The binder in this design run covered a stretch of β-sheet and its surrounding loops on a bacterial VOC family protein. That surface offers a strand edge for backbone hydrogen bonds, patches of aliphatic and aromatic side chains, and a scattering of charges.

The target sequence was: MTIGSIVIRCYEFDKLLAFWQEALHYVPTRPAKDGWVILRDPDGTGPNVSLDQTRERRSGKRSRLHLDLYTTDQKGEVERLVKIGATRYPWRYKPDDDFVVLEDPDGNLFCVVEVPSES

The starting design was an 82-residue minibinder: SPGAEAVKAIIRELIAAGYQLALATENLSDSDDPDELHTWEFVILMLVDGEWVLAALVEADGVTEDEAEEIRKLVREDYKAR

Backbone model:
């Protein structure tokens, strides 16, 4: 038995699909249908990420799903992600934090985490 | 909180067993006030023979945003140490 994917709930499906495909460089396993898609890492390294459209709003605020994305170039990736639709979230950072919190176009939070380069 | 400590214990146990982990966290509460206690869901995946499998799915009450971040940090630090 294997995990099929981590699921992101979304309200604006097409907008979020465009964002996460470009953000992760992932590709759909099959064409999106009925507000559902499974995105896969074409390099085979990371787990699948799915988008599941919901039309029922929660009372109160949106879900705060939080993914961690690892990169060796945090500054460059944060700039790229903002260009394609992410926004910086006003997180209460501590002095030694090595991550940047962003918000996707649908309000889900995620972190861009600096990891060491191999020499 | 006891819920956050239980999640940390699971993560530490899996790391000690040698598994590479991935983590997704979700605040399930209707409030996003970072100073409040919330219900969180933690999806802990582990890599086994080139495939990601579910290690644990834990719903924890009484967790703050800072505690959820401490849990995420455990997985990040393990990834960096590999």
């Amino acid at each position: 038995m294997t995990i099929g994917s981590i699921v992101i709930r979304c309200y604006e499906f097409d907008k979020l699909l465009a964002f996460w495909q470009e953000a992760l460089h992932y590709v759909p396993t099959r064409p999106a249908k009925d507000g559902w898609v499974i995105l896969r890492d074409p390099d085979g390294t990371g787990p699948n990420v799915s988008l599941d459209q919901t039309r029922e709003r929660r009372s109160g605020k949106r879900s705060r799903l939080h993914l961690d994305l690892y990169t060796t170039d945090q500054k460059g990736e944060v700039e790229r992600l903002v260009k394609i639709g992410a926004t910086r979230y006003p997180w209460r950072y501590k002095p030694d934090d090595d991550f940047v919190v962003l918000e996707d176009p649908d309000g889900n939070l995620f972190c861009v985490v600096e990891v060491p380069s191999e020499s | 909180s006891p819920g956050a400590e239980a999640v940390k214990a699971i993560i530490r146990e899996l790391i000690a067993a040698g598994y590479q982990l991935a983590l997704a966290t979700e605040n399930l509460s209707d409030s996003d006030d970072p100073d409040e206690l919330h219900t969180w869901e933690f999806v802990i995946l582990m890599l086994v023979d080139g495939e990601w499998v579910l290690a644990a799915l834990v719903e924890a009450d009484g967790v703050t945003e800072d505690e959820a971040e401490e849990i995420r940090k455990l997985v990040r630090e393990d990834y960096k140490a590999r």

All structures and effects here come from a prediction model, and real binding may differ. Each mutant was made from, and compared with, the best binder so far, called the parent.

Glu69 to Trp, in the binder's second helix, ranked lower than the parent. The glutamate had rested against the target's Phe99, where another aromatic ring might seem welcome, but the model could no longer place the binder reliably. The bulky indole may not have fitted.

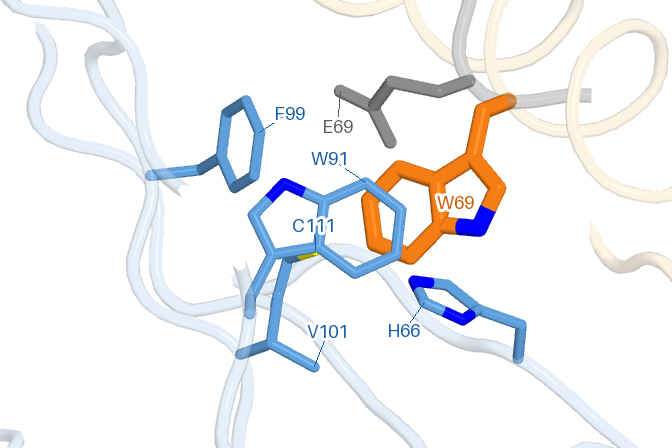
Glu69 to Trp, with the old side chain in gray, the new one in orange, and target residues including Trp91 and Phe99 in blue. Dashes in these pictures mark polar contacts in a single prediction; a bond that most other predictions lack is treated as absent in the text.

Glu51 to Ala, in the third strand, was expected to give a weaker binder. Glu51 had only grazed the target's Thr2, yet the binding arrangement became uncertain without it. So small a contact does not explain the loss.

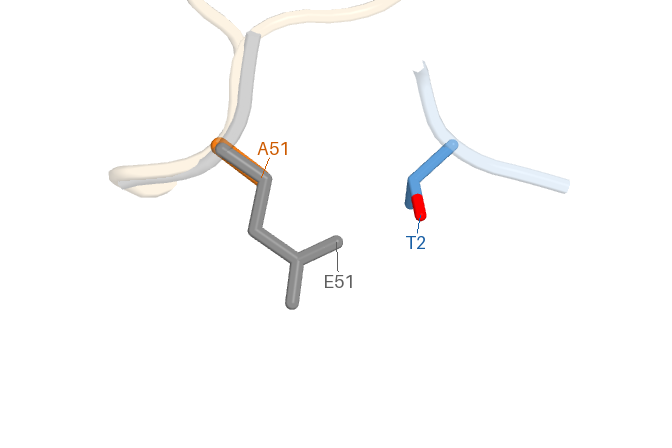
Glu51 to Ala, beside the target's Thr2.

Changing Val75 to Glu in the second helix also lowered the ranking. The valine had sat at the edge of the target's Tyr70, and the mutant yielded no convincing complex. A new negative charge near the target's Asp68 may have been unfavorable.

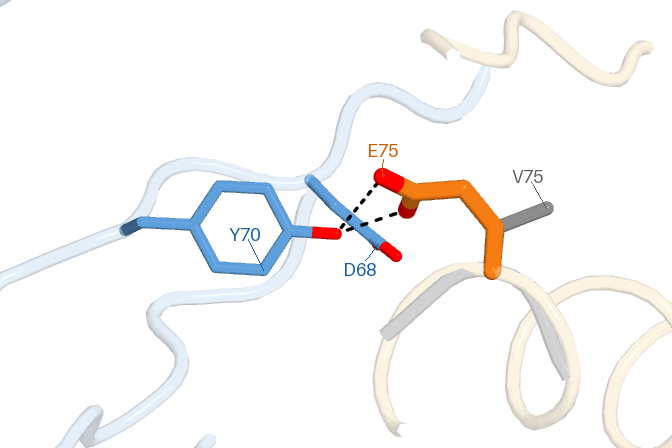
Val75 to Glu, with the target's Asp68 and Tyr70.

In the first strand, Glu26 to Ile ranked below the parent. Glu26 had hydrogen-bonded to the target's Ser63 and leaned on Leu65. An isoleucine side chain cannot form hydrogen bonds, which could be why the binder's placement became doubtful.

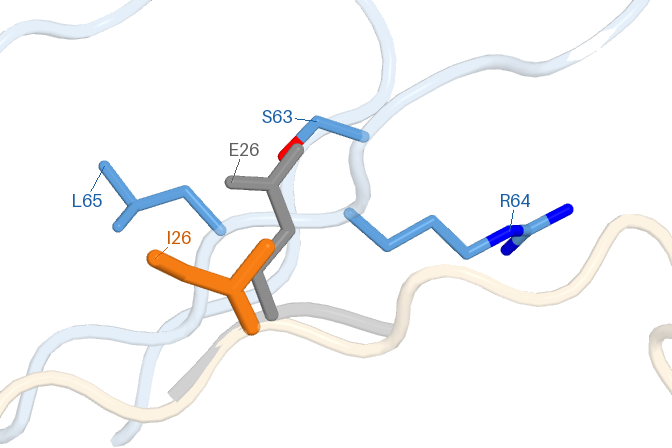
Glu26 to Ile, near target residues Ser63, Arg64 and Leu65.

Arg72 to Ser, in the second helix, left the ranking about level. The long arginine had lain against the target's His66, whereas serine just brushed Asp68. The His66 contact therefore seemed dispensable, but the parent was retained.

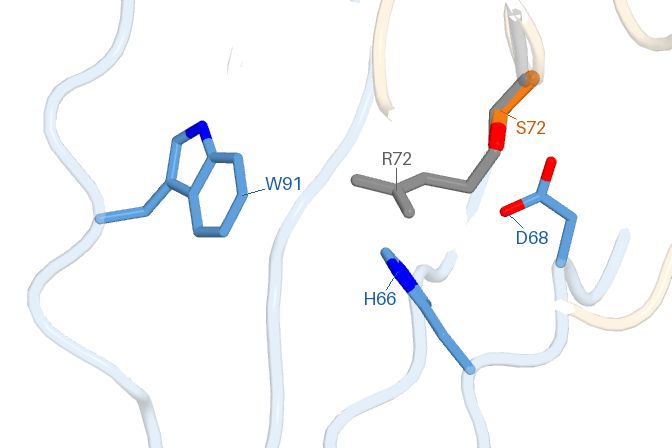
Arg72 to Ser, with the target's His66, Asp68 and Trp91.

The loop mutation Asp32 to Glu made little difference and was set aside. The longer side chain exchanged a faint contact with the target's Arg64 for packing against Lys61. Either way an acid sat near a basic residue, perhaps making this an even trade.

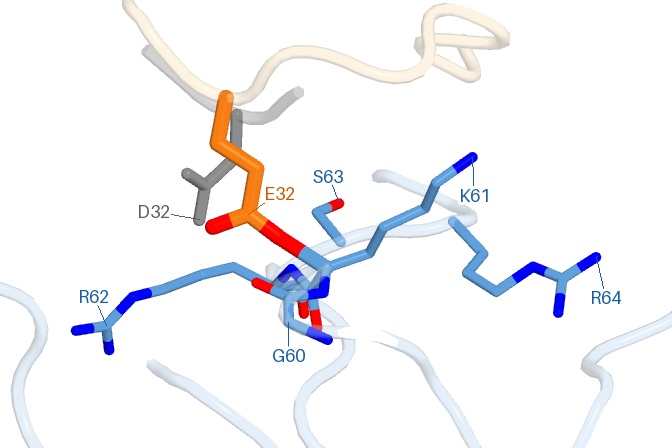
Asp32 to Glu, alongside the target segment from Gly60 to Arg64.

With Glu77 to Ile, in the second helix, a weaker binder was expected. Glu77 had been close to the target's Asp98, so removing its charge might have eased a repulsion. Instead the model lost confidence in the complex, for reasons the contacts do not reveal.

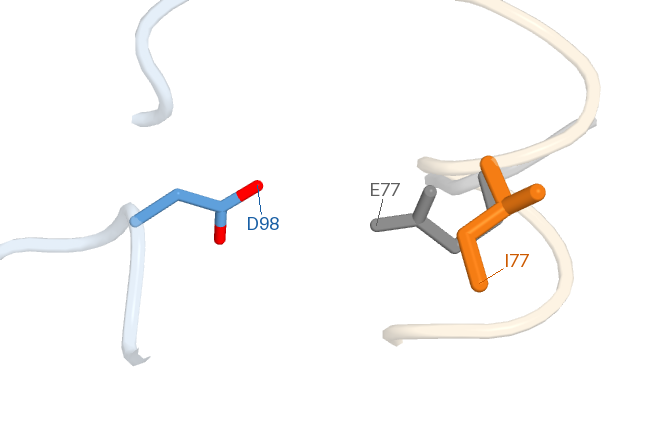
Glu77 to Ile, near the target's Asp98.

Glu26 to Tyr, back in the first strand, ranked higher and became the new parent. Tyrosine kept the packing against the target's Leu65 and replaced the hydrogen bond to Ser63 with one to the backbone of Val7. Next door, the binder's Asn27 gained a backbone-to-backbone hydrogen bond with the target's Arg64, while the binder's Leu54 and Lys80 let go of target residues Ile3 and Pro116, respectively. Taken with the isoleucine mutant, this suggested that the site favors a side chain that can both pack and hydrogen-bond, with tyrosine's ring and hydroxyl suiting it better than glutamate.

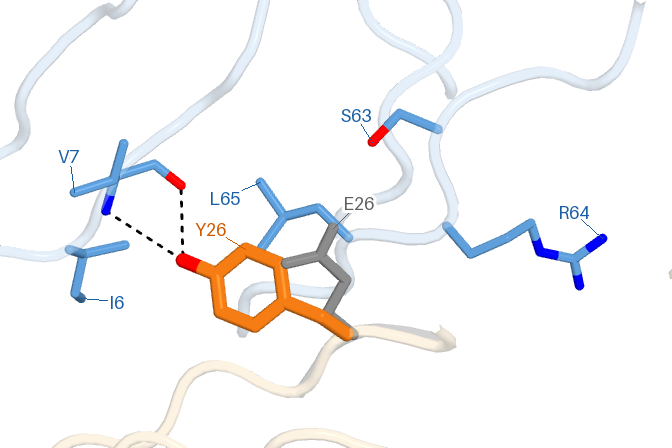
Glu26 to Tyr, with target residues including Val7, Ser63 and Leu65.

Tyr79 to Trp, in the second helix, was expected to make a stronger binder and was carried forward with Tyr26. The tyrosine had touched the target's Tyr70 and Val115, while tryptophan packed against Tyr70 alone. Its broader ring may have made a better aromatic contact, enough to outweigh the loss of Val115.

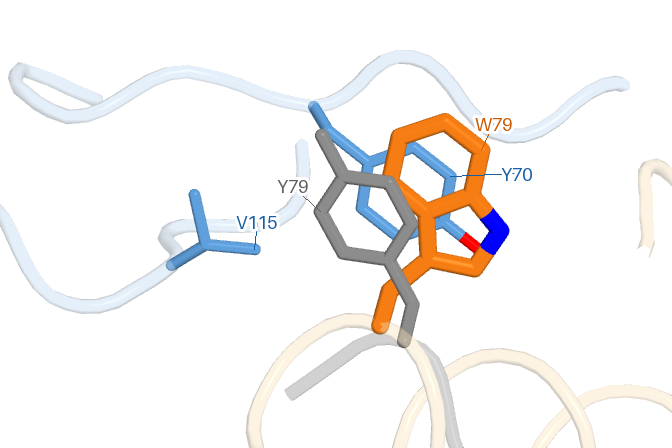
Tyr79 to Trp, beside the target's Tyr70 and Val115.

A mutant combining Asp30 to Glu in a loop with Leu45 to Phe in the second strand ranked lower. Residue 30 skimmed the target's Ser59, Gly60 and Lys61 both before and after. Leu45 had nestled against the target's Gly4, Ile6 and Pro47, and phenylalanine lost the proline contact. That hinted at a poorer fit for the flat ring, although neither mutation was tested alone.

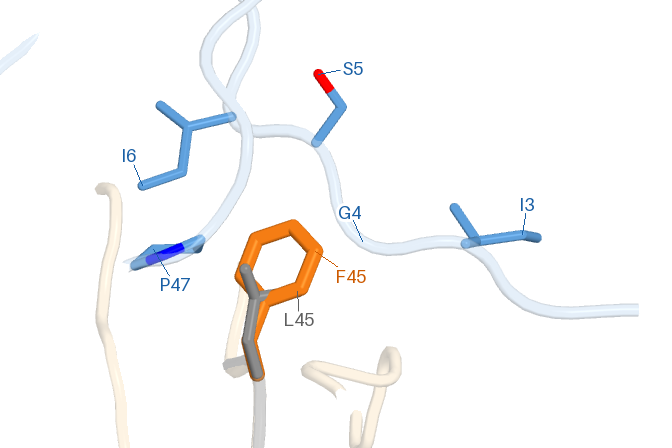
Leu45 to Phe, with target residues including Gly4, Ile6 and Pro47.

Asp49 to Gly, in the loop between the second and third strands, ranked far lower. Neither residue made a lasting contact with the target, and the return of the binder's Leu54 to the target's Ile3 hardly accounts for the drop. Glycine's flexibility may have loosened the turn that positions these strands.

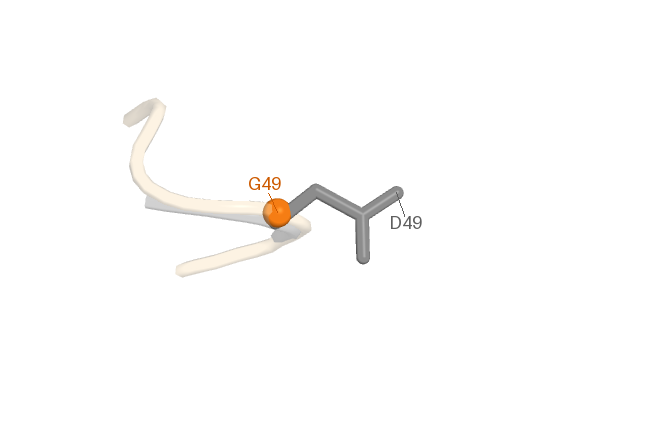
Asp49 to Gly, with no target residue close enough to draw.

Leu47 to Arg, in the second strand, came out roughly even with the parent and was not kept. Leucine had made no consistent contact, whereas arginine hydrogen-bonded to the backbone of the target's Gly44 and Thr45 and lay against Thr45. Such bonds may only just repay the cost of displacing water and fixing a flexible side chain in place.

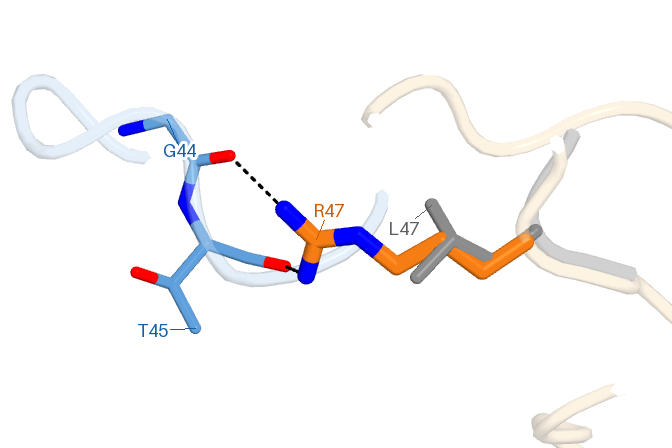
Leu47 to Arg, next to the target's Gly44 and Thr45.

Together, Ser29 to Tyr in a loop and Glu41 to Asp in the second strand were expected to produce a much weaker binder. Ser29 had lightly touched the target's Arg62, Glu41 had no regular partner on the target, and the mutant could not be docked with confidence. Either a crowded loop or aspartate's poor suitability for strands could have been responsible.

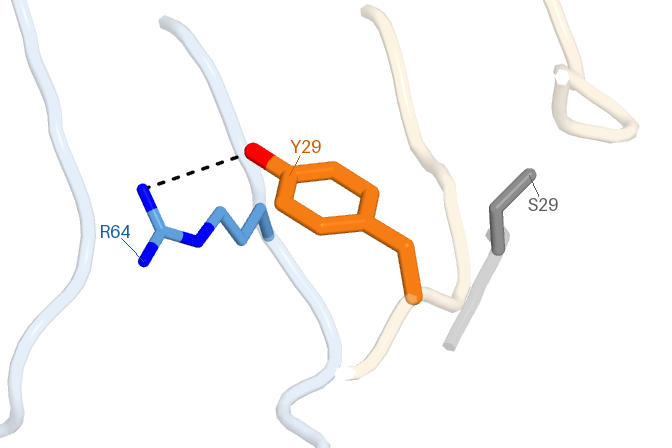
Ser29 to Tyr, near the target's Arg64.

Leu23 to Met, in the first strand, left the ranking essentially unchanged, so the parent stood. Leucine had made glancing contact with the target's His66, Leu67 and Asp68, and methionine did the same with the latter two. One hydrophobic side chain seemed to serve as well as the other.

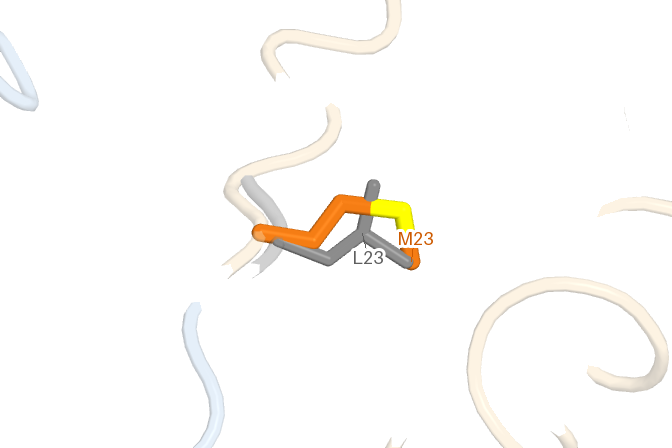
Leu23 to Met, with no target residue within drawing range.

Pairing Leu23 to Phe with Glu69 to Arg sent the ranking far lower. In the parent, Leu23 was marginal to the interface, and Glu69 lay on the target's Phe99 near the like-charged Asp97. Arginine might have turned that repulsion into attraction, yet no reliable complex emerged. Both mutants with a larger residue at position 69 had now fared poorly, though Phe23 could equally have been the cause here.

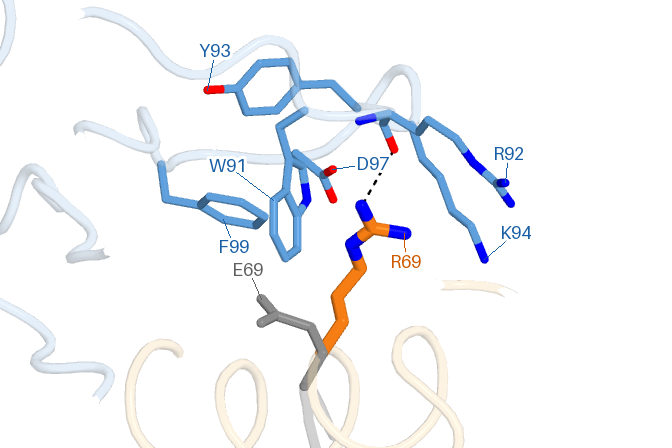
Glu69 to Arg, with target residues including Trp91, Asp97 and Phe99.

Leu23 to Met combined with Glu41 to Lys ranked higher, and both mutations were kept. Met23 only brushed the target's His66, Leu67 and Asp68, as leucine had, and residue 41 made no persistent target contact in either form. Since Met23 alone had been neutral in the same parent, the gain appeared to depend on Lys41, by itself or with the methionine. The contacts offer no explanation, but reversing the charge may have improved electrostatics within the binder or at longer range.

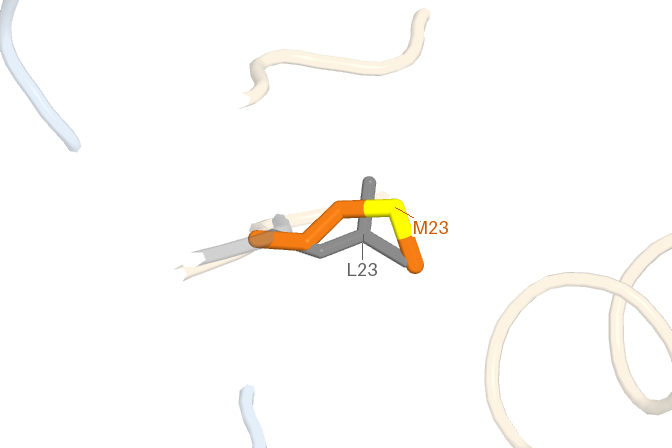
Leu23 to Met, with no target residue near enough to be shown.

That mutant was the best design overall, carrying Leu23 to Met, Glu26 to Tyr, Glu41 to Lys and Tyr79 to Trp. It ranked far higher than the starting design, and its interface was predicted with confidence.

Its sequence was: SPGAEAVKAIIRELIAAGYQLAMATYNLSDSDDPDELHTWKFVILMLVDGEWVLAALVEADGVTEDEAEEIRKLVREDWKAR

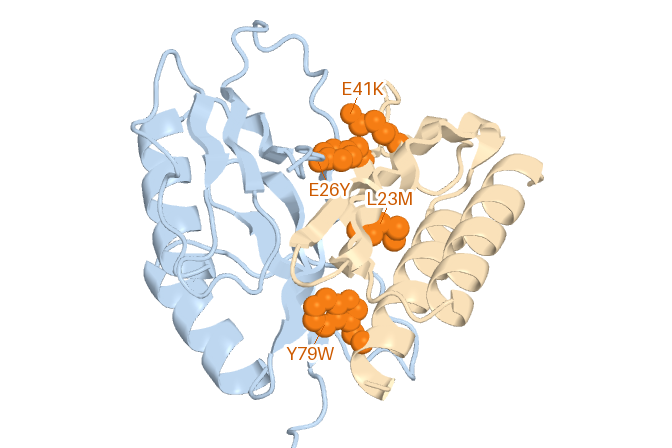
The final complex, with the target in pale blue, the binder in pale orange, and side chains that differ from the start as orange spheres.

For this target, the predictions favor a binder strand that pairs with the target's sheet, here through backbone hydrogen bonds from the binder's Thr25 and Asn27 to the target's His66 and Arg64. Between them, position 26 did best as tyrosine, whose ring and polar tip engaged the target's Leu65 and Val7. Nonpolar side chains covered the neighboring patch, with the binder's Ala24 and Leu45 on the target's Ile6, and Leu45 and Trp52 on its Pro47.

Along the binder's second helix, the predictions favor a large aromatic at position 79 against the target's Tyr70, and glutamate over tryptophan at position 69 against Phe99. The binder's Arg76 lay among the target's Tyr70, Phe99 and Val113 while forming a salt bridge with Asp68. Binder residues Asp66, Lys73 and Lys80 paired with the target's Lys94, Asp97 and Asp98, respectively, although none of these salt bridges was tested by mutation.

The predictions argue against isoleucine at binder positions 26 and 77, an acid at 75, alanine at 51 and, less certainly, phenylalanine at 45. Residues without steady target contacts deserve care too: the model preferred aspartate to glycine in the loop at position 49, and favored lysine at 41 alongside Met23.